Antibody mutations against the cell shape determination protein CcmA

The target was CcmA, a cell shape determination protein from an unclassified Rhodobacter; the sequence used may be just one domain. The binding site lay across several strands and their neighbouring loops, mixing hydrophobic side chains with charged ones. The binder was an antibody Fv. Nothing here comes from a binding measurement, and every structure and outcome is a prediction.

Target sequence: MINVDDSFTVLGTNVTFEANIKSKSGISIIGTLQGDVDATEISASAGSHVQGDIKALIAELHGSVTGNIHAGLVRVFPTAVIDGDIHCASLSVLPGSVLNGKIIIKGDPKEPAFA

Starting antibody: VH: DVQLQESGPSLVKPSQTLSLTCSVTGDSVTRNDRSWIRKFPGNRLEYMGYVSGDGGTSYNPSLKSRISITRDTSKNQYYLDLNSVTTEDTATYYCANIPTYYWGQGTLVTVSA VL: DIVLTQSPATLSVTPGNSVSLSCRASQSVGGFLHWYQQKSHESPRLLIKYTKFRMSGIPSRFSGSGSGTDFTLSINSVETEDFGMYFCQQALTDLYTFGGGTKLEIK

A model of the two together, with the target as the first chain:
């Protein structure tokens, strides 16, 4: 049983997961994910790699993402490299990051994660 | 599981360099951005700057001529150097992650002759 | 710099009553606003991230609301362990700034 209030699920270092992941809790990606992820919160560490699409309420991205991101709130940190489009209600992009794609900020055809 | 611990002198003389160490356990120092924050007497918090996972730095402009934040990945530590201190630099110094989910205990540094 | 103005500076309350703490930003910070608690002789503790997301282990009597420039931390039925300083922080930019704090004290 995962306690959503108390923990993240961790995809560890030096590990490649080839799977689509869906979680009601947070996911911390330290290694490599080859597949889509759908979670309440996603934290991708510096040096992590996501090869697939991300769906979340909150996405905190320090690593690389190859794929599209749909989230309520996206924060792109200095070490991040995003190859794909970002769809979100709120976006913060910090200096040093690389974004190679379209940024689409809109009122949600589906509800934004928060106002 | 992630813990941050400040260490260094509690007393520094004016015009000297304040040097502090943050020891990181439970996480690699390079995995996230690593920051320093200080709290002055009177409860004002000031963000000082960070070193990112790839070694880049960003500093509060008010400190830019005096501050250096560095890291040692083999020791899993990062550091604050603040040059040419005055009594106005007396504060409690914290190391913290960015986002600031984890804070160290804080260490009081008094700048006094 | 994005300036955060917290009000009131001091809030005296009898335990069991509810309070609201205000944080106003000099420009829109979107949803990138965090709330911290600092009790005497302790480090700051993140209570609420991104306006309304309560950190794990934080009691449900704490809630956050607002958007853009106008944010509120609410404490329903204040308990004695809640007394201390409360700070807001904007996280929109990497020049992070804090509000001046609200001291919550026993009446």
């Amino acid at each position: 049983m995962i306690n959503v209030d108390d923990s993240f699920t961790v995809l560890g270092t030096n590990v490649t997961f080839e799977a689509n992941i869906k979680s009601k809790s947070g996911i911390s990606i330290i290694g490599t994910l080859q597949g889509d992820v759908d979670a309440t919160e996603i934290s991708a560490s510096a040096g992590s790699h996501v090869q697939g699409d991300i769906k979340a309420l909150i996405a905190e991205l320090h690593g690389s993402v190859t794929g599209n991101i749909h989230a309520g709130l996206v924060r792109v940190f200095p070490t991040a490299v995003i190859d794909g489009d970002i769809h979100c209600a709120s976006l913060s992009v910090l200096p040093g990051s690389v974004l190679n794609g379209k940024i689409i900020i809109k009122g949600d055809p589906k509800e934004p994660a928060f106002a | 599981d992630v813990q941050l611990q400040e260490s260094g002198p509690s007393l520094v003389k004016p015009s000297q360099t304040l040097s502090l160490t943050c020891s990181v356990t439970g996480d690699s120092v390079t995995r996230n951005d690593r920051s320093w924050i200080r709290k002055f007497p009177g409860n004002r918090l000031e963000y000082m700057g960070y070193v990112s996972g790839d070694g880049g730095t960003s500093y509060n402009p008010s400190l830019k001529s005096r501050i250096s934040i560095t890291r040692d990945t083999s020791k899993n530590q990062y550091y604050l150097d603040l040059n040419s201190v005055t009594t106005e630099d007396t504060a409690t110094y914290y190391c913290a992650n960015i986002p600031t989910y984890y804070w160290g205990q804080g260490t009081l540094v008094t700048v006094s002759a | 710099d994005i300036v955060l103005t917290q009000s009131p500076a001091t809030l005296s309350v009898t335990p069991g009553n509810s309070v609201s703490l205000s944080c106003r930003a000099s420009q829109s910070v979107g949803g990138f606003l965090h709330w911290y608690q600092q009790k005497s002789h302790e480090s700051p503790r993140l209570l609420i991230k991104y306006t309304k997301f309560r950190m794990s282990g934080i009691p449900s009597r704490f809630s956050g609301s607002g958007s853009g420039t106008d944010f509120t931390l609410s404490i329903n039925s204040v308990e004695t362990e809640d007394f201390g300083m409360y700070f807001c922080q904007q996280a929109l930019t990497d020049l992070y700034t804090f509000g001046g704090g609200t001291k919550l004290e026993i009446k």

Numbering runs sequentially along each chain. Antibody residues are labelled VH or VL, and all others belong to the target. Each mutant was made from, and compared with, the best design up to that point, called the parent sequence.

Mutant 1. The mutations were VH Tyr50→Ser, VL Tyr50→Phe and VL Phe53→Trp. VH Tyr50 had rested on the target's Pro78. VL Tyr50 had lain against Ile58, Glu60 and Leu73, hydrogen bonding to Glu60, while VL Phe53 touched Ile58 and Phe114. The mutant ranked far worse, and no reliable complex emerged. Losing a ring over Pro78 or the hydroxyl facing Glu60 could have mattered, as could the bulkier tryptophan.

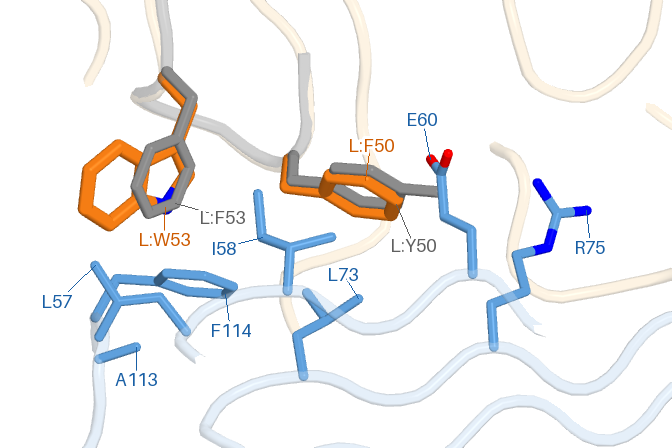
VL Tyr50→Phe and VL Phe53→Trp overlaid on the parent pose near Ile58, Glu60 and Phe114, with old side chains gray, new ones orange and target residues blue. Throughout, dashed lines are the polar contacts of just the one model drawn; the text goes by what most predictions agree on, which may be fewer bonds.

Mutant 2. Next came VL Phe32→Ser, VL Tyr50→His and VL Asp94→Tyr. VL Phe32, in CDR-L1, had covered Leu73, Arg75 and the strand from Ser90 to Ser92. VL Tyr50 had bonded to Glu60, and VL Asp94 had touched Pro95. By the score this mutant was greatly inferior, with no dependable placement on the target. Serine probably could not cover so broad a patch, though the other mutations may have shared the blame.

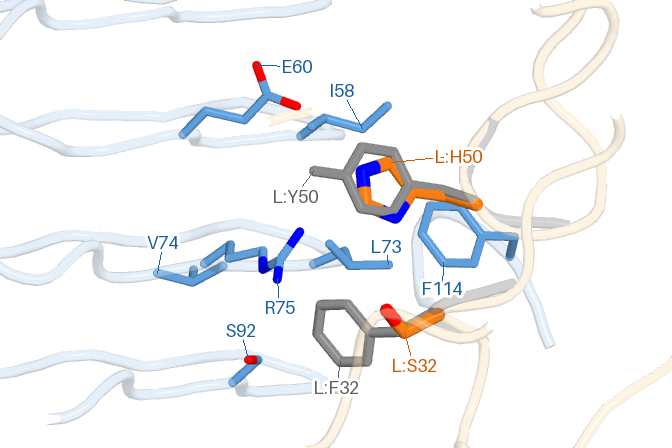
VL Tyr50→His and VL Phe32→Ser overlaid on the parent pose beside Glu60, Leu73 and Arg75.

Mutant 3. This combined VH Tyr50→Glu, VH Pro99→Phe and VL Gly31→Arg. The tyrosine had contacted Pro78, the proline had leaned on Phe77, and the glycine had grazed Leu73 and Ser90. It ranked much worse, and its binding mode was unresolved. Charge beside Pro78, a reshaped CDR-H3 and crowding at the former glycine were all plausible causes.

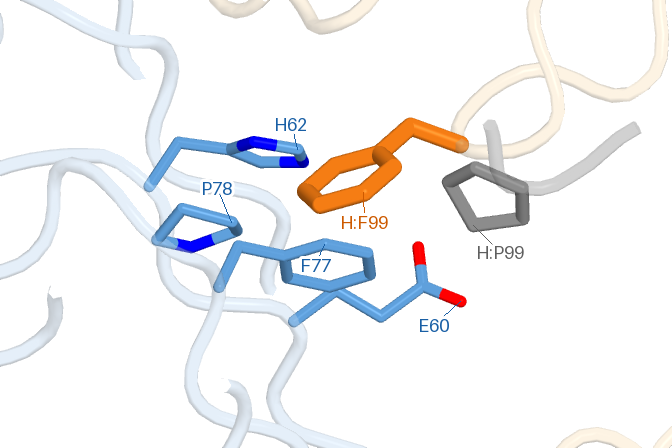
VH Pro99→Phe overlaid on the parent pose near His62, Phe77 and Pro78.

Mutant 4. A single mutation, VH Asp33→Leu, replaced a CDR-H1 carboxylate that sat against Pro78. The ranking was essentially unchanged, and the parent sequence stayed. Leucine reached Phe77 as well as Pro78, a sensible hydrophobic match. However, VL Lys52 and VL Phe53 both lost touch with Phe114, which may have offset any gain.

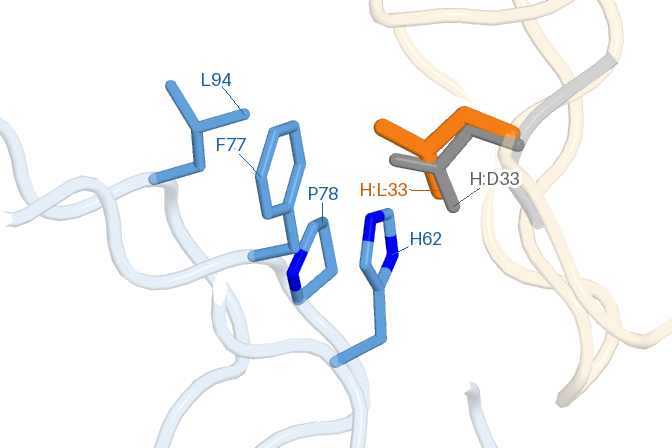
VH Asp33→Leu beside the target's Phe77 and Pro78.

Mutant 5. In CDR-H3, VH Ile98→Asn put an amide in place of a hydrophobic side chain touching Phe77. This mutant ranked better and became the parent sequence. Asparagine kept the Phe77 contact and added a backbone hydrogen bond with His62. The position apparently did not need isoleucine's greasy bulk, and the added bond may explain the gain.

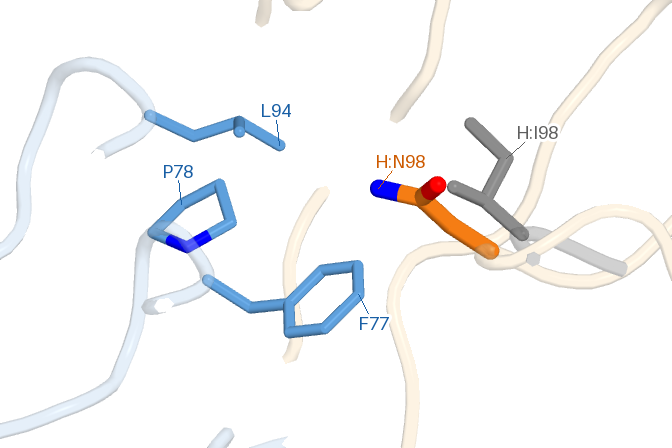
VH Ile98→Asn with the target's Phe77, Pro78 and Leu94.

Mutant 6. VL Asp94→Glu lengthened an acidic CDR-L3 side chain that had met the target's Leu94 and Pro95. The score could hardly separate it from the parent sequence, which was retained. Glutamate held on to Pro95 but not Leu94, suggesting that the exact fit there mattered little.

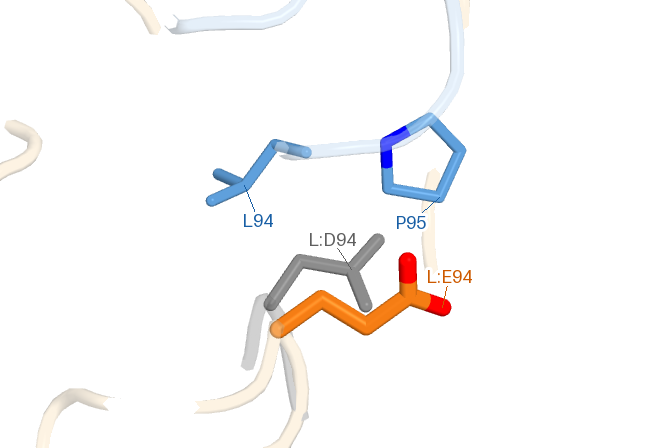
VL Asp94→Glu next to the target's Leu94 and Pro95.

Mutant 7. VH Ser52→Gly removed a small CDR-H2 side chain that only brushed Pro78 and Thr79. The result was far inferior by the score. Glycine made no lasting contact, and VH Asn98 lost its bond with His62, although VL Lys52 gained one to the backbone of Lys110. So light a contact hardly explained so large a drop; glycine may have loosened the loop.

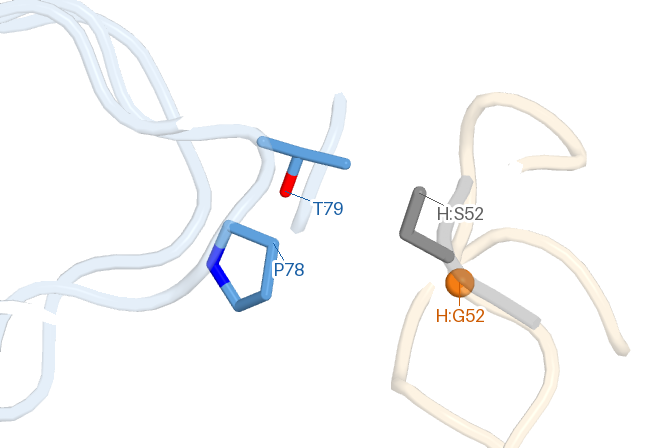
VH Ser52→Gly near the target's Pro78 and Thr79.

Mutant 8. The mutation was VL Ala91→Arg, at a residue whose backbone hydrogen bonded to Arg75. It ranked worse. That bond survived, but the new positive charge sat close to the target's own. VL Tyr50 and VL Tyr96 stopped lying against Arg75, and the bond between VH Asn98 and His62 disappeared. Repulsion and crowding were the likely reasons.

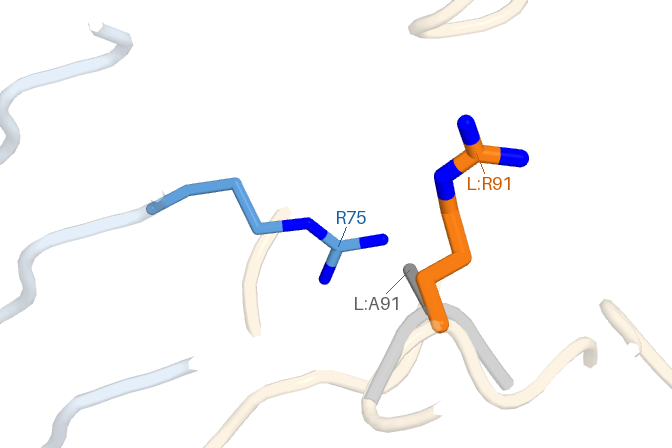
VL Ala91→Arg beside the target's Arg75.

Mutant 9. Three charges changed with VL Lys49→Asn, VL Lys52→Asp and VL Asp94→Lys. The framework residue VL Lys49 had formed a salt bridge with Glu41, VL Lys52 had no stable partner, and VL Asp94 had touched Leu94 and Pro95. The mutant ranked far below the parent sequence and could not be placed with confidence. Removing positive charge from near an acidic part of the target may have contributed.

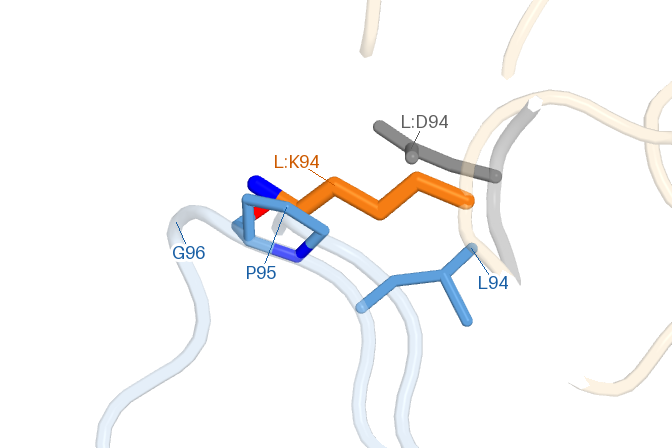
VL Asp94→Lys overlaid on the parent pose near Leu94, Pro95 and Gly96.

Mutant 10. VH Tyr50→Leu, VH Pro99→Ala and VL Phe53→Val shrank the residues touching Pro78, Phe77 and Ile58, respectively. The combination was markedly inferior by the score. Valine still reached Ile58, but neither new VH residue engaged the target, and VH Arg31 let go of Ile30, Ser45 and Ala46. Smaller side chains seemed to leave the heavy chain poorly seated.

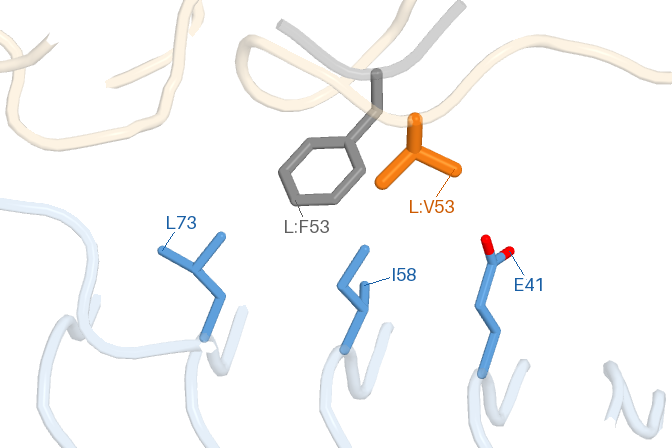
VL Phe53→Val with the target's Glu41, Ile58 and Leu73.

Mutant 11. Here VH Asp33→Leu and VL Asp94→Glu were joined by VL Tyr96→Phe. The aspartates had touched Pro78 and the Leu94–Pro95 pair, respectively, and the tyrosine had both lain against Arg75 and hydrogen bonded to it. The mutant ranked better, so all three mutations entered the parent sequence. VH Leu33 covered Phe77 and Pro78, VL Glu94 touched Pro95, and VL Phe96 only skimmed Arg75 and Leu94. VL Tyr50 gained a hydrogen bond to Arg75, and VL Leu92 settled against Ser92. VH Asn98 left Phe77 and traded its backbone bond with His62 for a side-chain one. Dropping the hydroxyl may have freed Arg75 for a new partner. Yet although the first two mutations had been neutral separately, the third was never tried alone, so credit belonged to the combination.

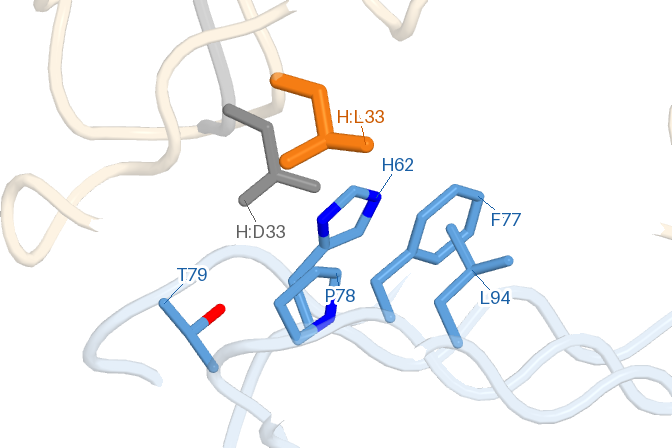
VH Asp33→Leu among the target's His62, Phe77 and Pro78.

Mutant 12. VL Ser56→Thr added a methyl group to a CDR-L2 residue with no regular target contact. The ranking barely moved, and the mutation was not kept. Threonine found no partner either, as expected outside the interface.

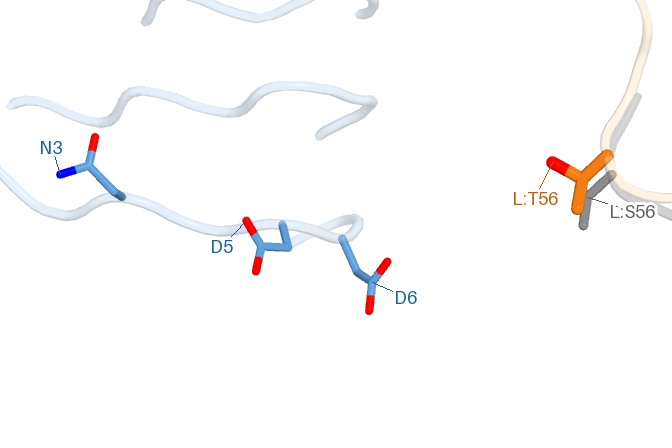
VL Ser56→Thr with the target's Asn3, Asp5 and Asp6.

Mutant 13. The mutations were VH Tyr50→Val, VH Asp54→Leu and VL Lys52→Leu. The old residues had contacted Pro78, touched Thr79 and formed a salt bridge with Glu111, in that order. This mutant ranked much worse. VH Leu54 kept Thr79, while VL Leu52 made a backbone bond with Ile2, and nearby light-chain residues met Met1 and Val4. But VH Val50 reached nothing, VH Leu33 slid from Pro78 toward His62, and VH Arg31 lost Ser45 and Ala46. The new N-terminal contacts apparently could not make up for the heavy chain's losses.

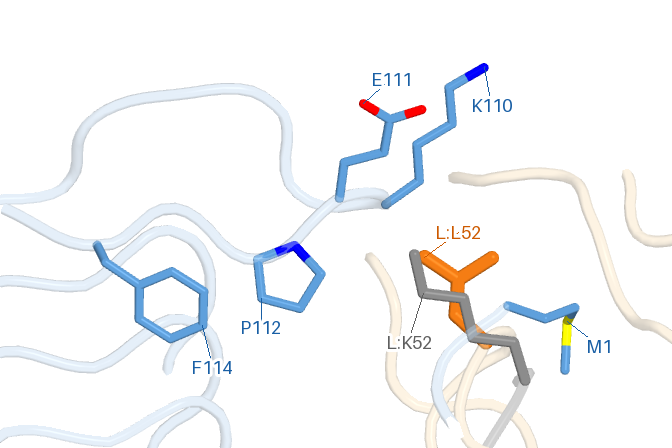
VL Lys52→Leu near the target's Met1, Glu111 and Phe114.

Mutant 14. This one carried VH Ser52→Thr, VH Tyr101→Glu and VL Lys52→Ser. The serine had brushed Pro78 and Thr79, the tyrosine had hydrogen bonded to Glu60, and the lysine had paired with Glu111. It ranked level with the parent sequence, which remained in place. VH Thr52 fitted against Pro78 and Thr79, VH Glu101 had no partner, and VL Ser52 grazed Phe114. Glu60 gained contact with VH Pro99 and a salt bridge with VL Lys49. These gains may have balanced the losses, which included the hydrogen bonds from VH Asn98 to His62 and from VL Tyr50 to Arg75.

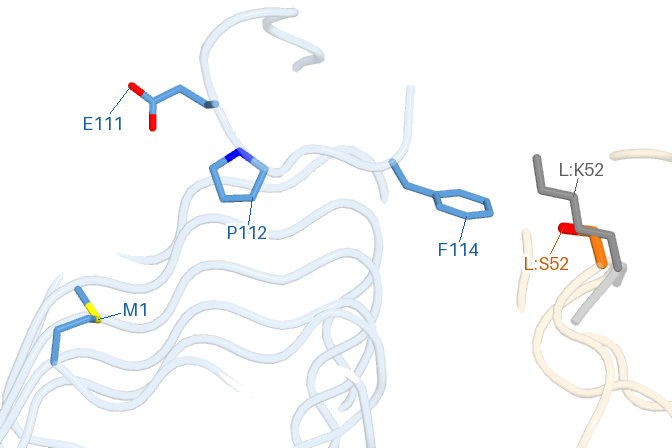
VL Lys52→Ser near the target's Glu111, Pro112 and Phe114.

Mutant 15. VH Tyr101→Gln was combined with VL Ala91→Trp and VL Thr93→Tyr. The old residues had bonded to Glu60, bonded through the backbone to Arg75, and lightly touched Leu94, respectively. By the score the mutant was far inferior. Tryptophan kept the backbone bond and lay against Arg75, but the other new residues made no steady contact. VL Tyr50 lost its bond to Arg75, VH Asn98 its bond to His62, and VH Pro99 left Phe77. As with arginine, bulk at VL position 91 may have disturbed its surroundings.

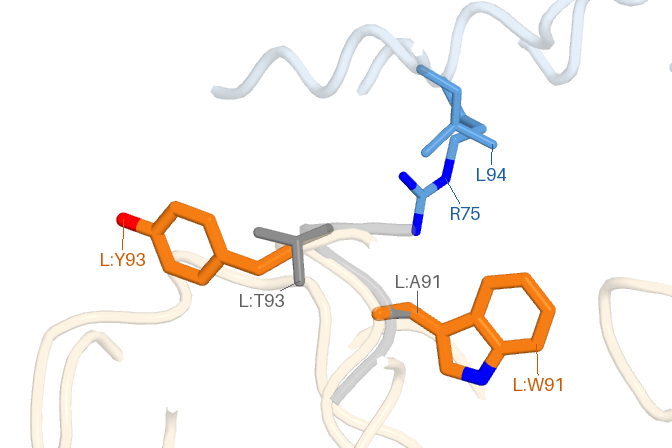
VL Ala91→Trp and VL Thr93→Tyr by the target's Arg75 and Leu94.

Mutant 16. The next set was VH Leu33→Phe, VH Tyr101→Glu and VL Phe32→Leu. These positions had faced Phe77 and Pro78, Glu60, and the patch around Leu73, Arg75 and Ser92, respectively. It ranked far worse, and the antibody shifted on the target. VH Phe33 extended to Leu94, VH Glu101 again had no partner, and VL Leu32 scarcely reached its patch. VL Tyr50 came away from Arg75. Since VH Glu101 had been tolerated in mutant 14, suspicion fell on the lost VL ring or the added VH one.

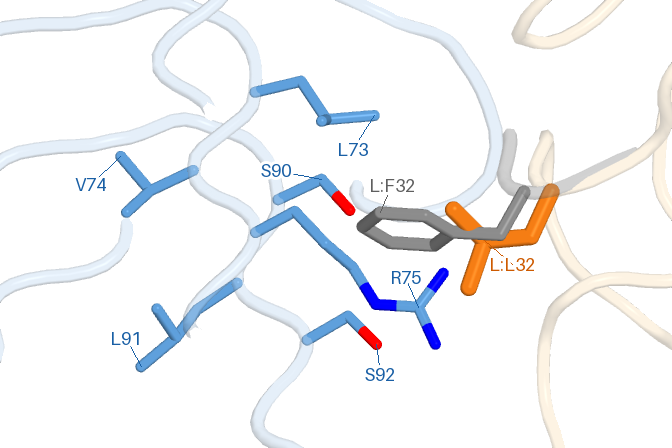
VL Phe32→Leu over the target's Leu73, Arg75 and Ser90 to Ser92.

Mutant 17. The mutations were VH Tyr50→Phe, VH Ser52→Asp and VL His34→Arg. The tyrosine had rested on Pro78, the serine had skimmed Pro78 and Thr79, and the histidine had just reached Arg75. The mutant was greatly inferior by the score, with no trustworthy complex. Another positive charge near Arg75 was a plausible cause, but neither VH mutation could be cleared.

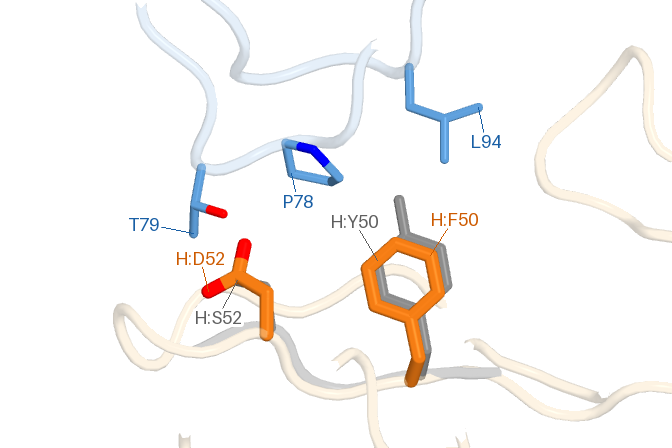
VH Tyr50→Phe and VH Ser52→Asp overlaid on the parent pose near Pro78 and Thr79.

Mutant 18. This brought together VH Arg31→Ile, VH Tyr101→Asn and VL Tyr50→Gln. VH Arg31 had touched Ile30 and Ser45 and shared a backbone bond with Ala46, and VH Tyr101 had bonded to Glu60. VL Tyr50 had spanned Ile58 and Leu73 while bonding to Glu60 and Arg75. The mutant ranked far worse and gave no convincing pose. Both tyrosine partners of Glu60 had gone at once, and glutamine probably could not replace a broad ring.

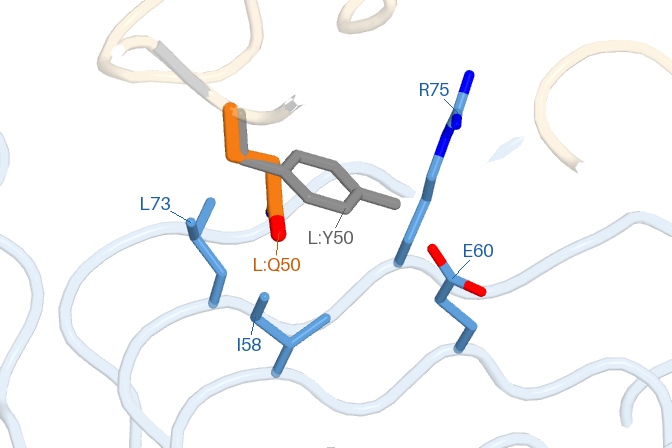
VL Tyr50→Gln overlaid on the parent pose among Ile58, Glu60, Leu73 and Arg75.

The best design overall was mutant 11, carrying VH Asp33→Leu, VH Ile98→Asn, VL Asp94→Glu and VL Tyr96→Phe. It ranked far better than the starting antibody, and its interface was predicted with confidence.

Final antibody: VH: DVQLQESGPSLVKPSQTLSLTCSVTGDSVTRNLRSWIRKFPGNRLEYMGYVSGDGGTSYNPSLKSRISITRDTSKNQYYLDLNSVTTEDTATYYCANNPTYYWGQGTLVTVSA VL: DIVLTQSPATLSVTPGNSVSLSCRASQSVGGFLHWYQQKSHESPRLLIKYTKFRMSGIPSRFSGSGSGTDFTLSINSVETEDFGMYFCQQALTELFTFGGGTKLEIK

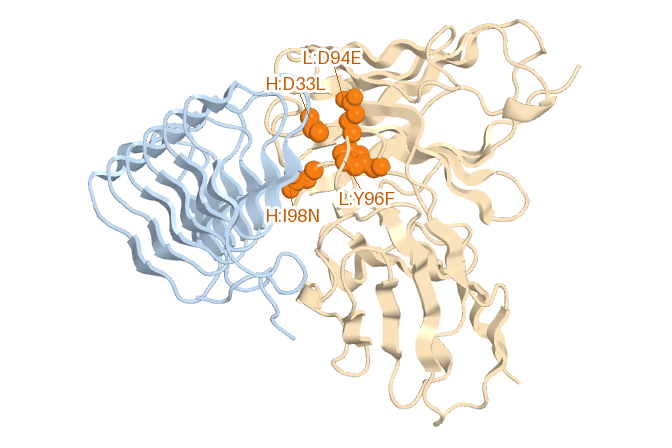
The whole final complex, with the target pale blue, the antibody pale orange and side chains that differ from the start as orange spheres.

On the light chain, the predictions favored aromatic cover for the target's strands. VL Phe32 lay over Leu73, Arg75 and Ser90 to Ser92, and VL Tyr50 used its ring on Ile58 and Leu73 and its hydroxyl on Glu60 and Arg75. They also favored a small residue at VL position 91, whose backbone bonded to Arg75, and retained VL Lys49 opposite Glu41.

On the heavy chain, they favored asparagine at position 98 by His62, and a close fit around Phe77 and Pro78 from VH Leu33, VH Tyr50 and VH Pro99. Serine or perhaps threonine suited VH position 52, while VH Arg31 held the loop at Ser45 and Ala46. Every replacement of either Tyr50, VL Phe32 or VH Pro99 fared poorly, though always alongside other mutations. VH Tyr101 and VL Lys52 appeared more negotiable. What the predictions argued against was glycine at VH position 52, added positive charge or bulk beside Arg75, and the removal of rings that covered the target's hydrophobic patches.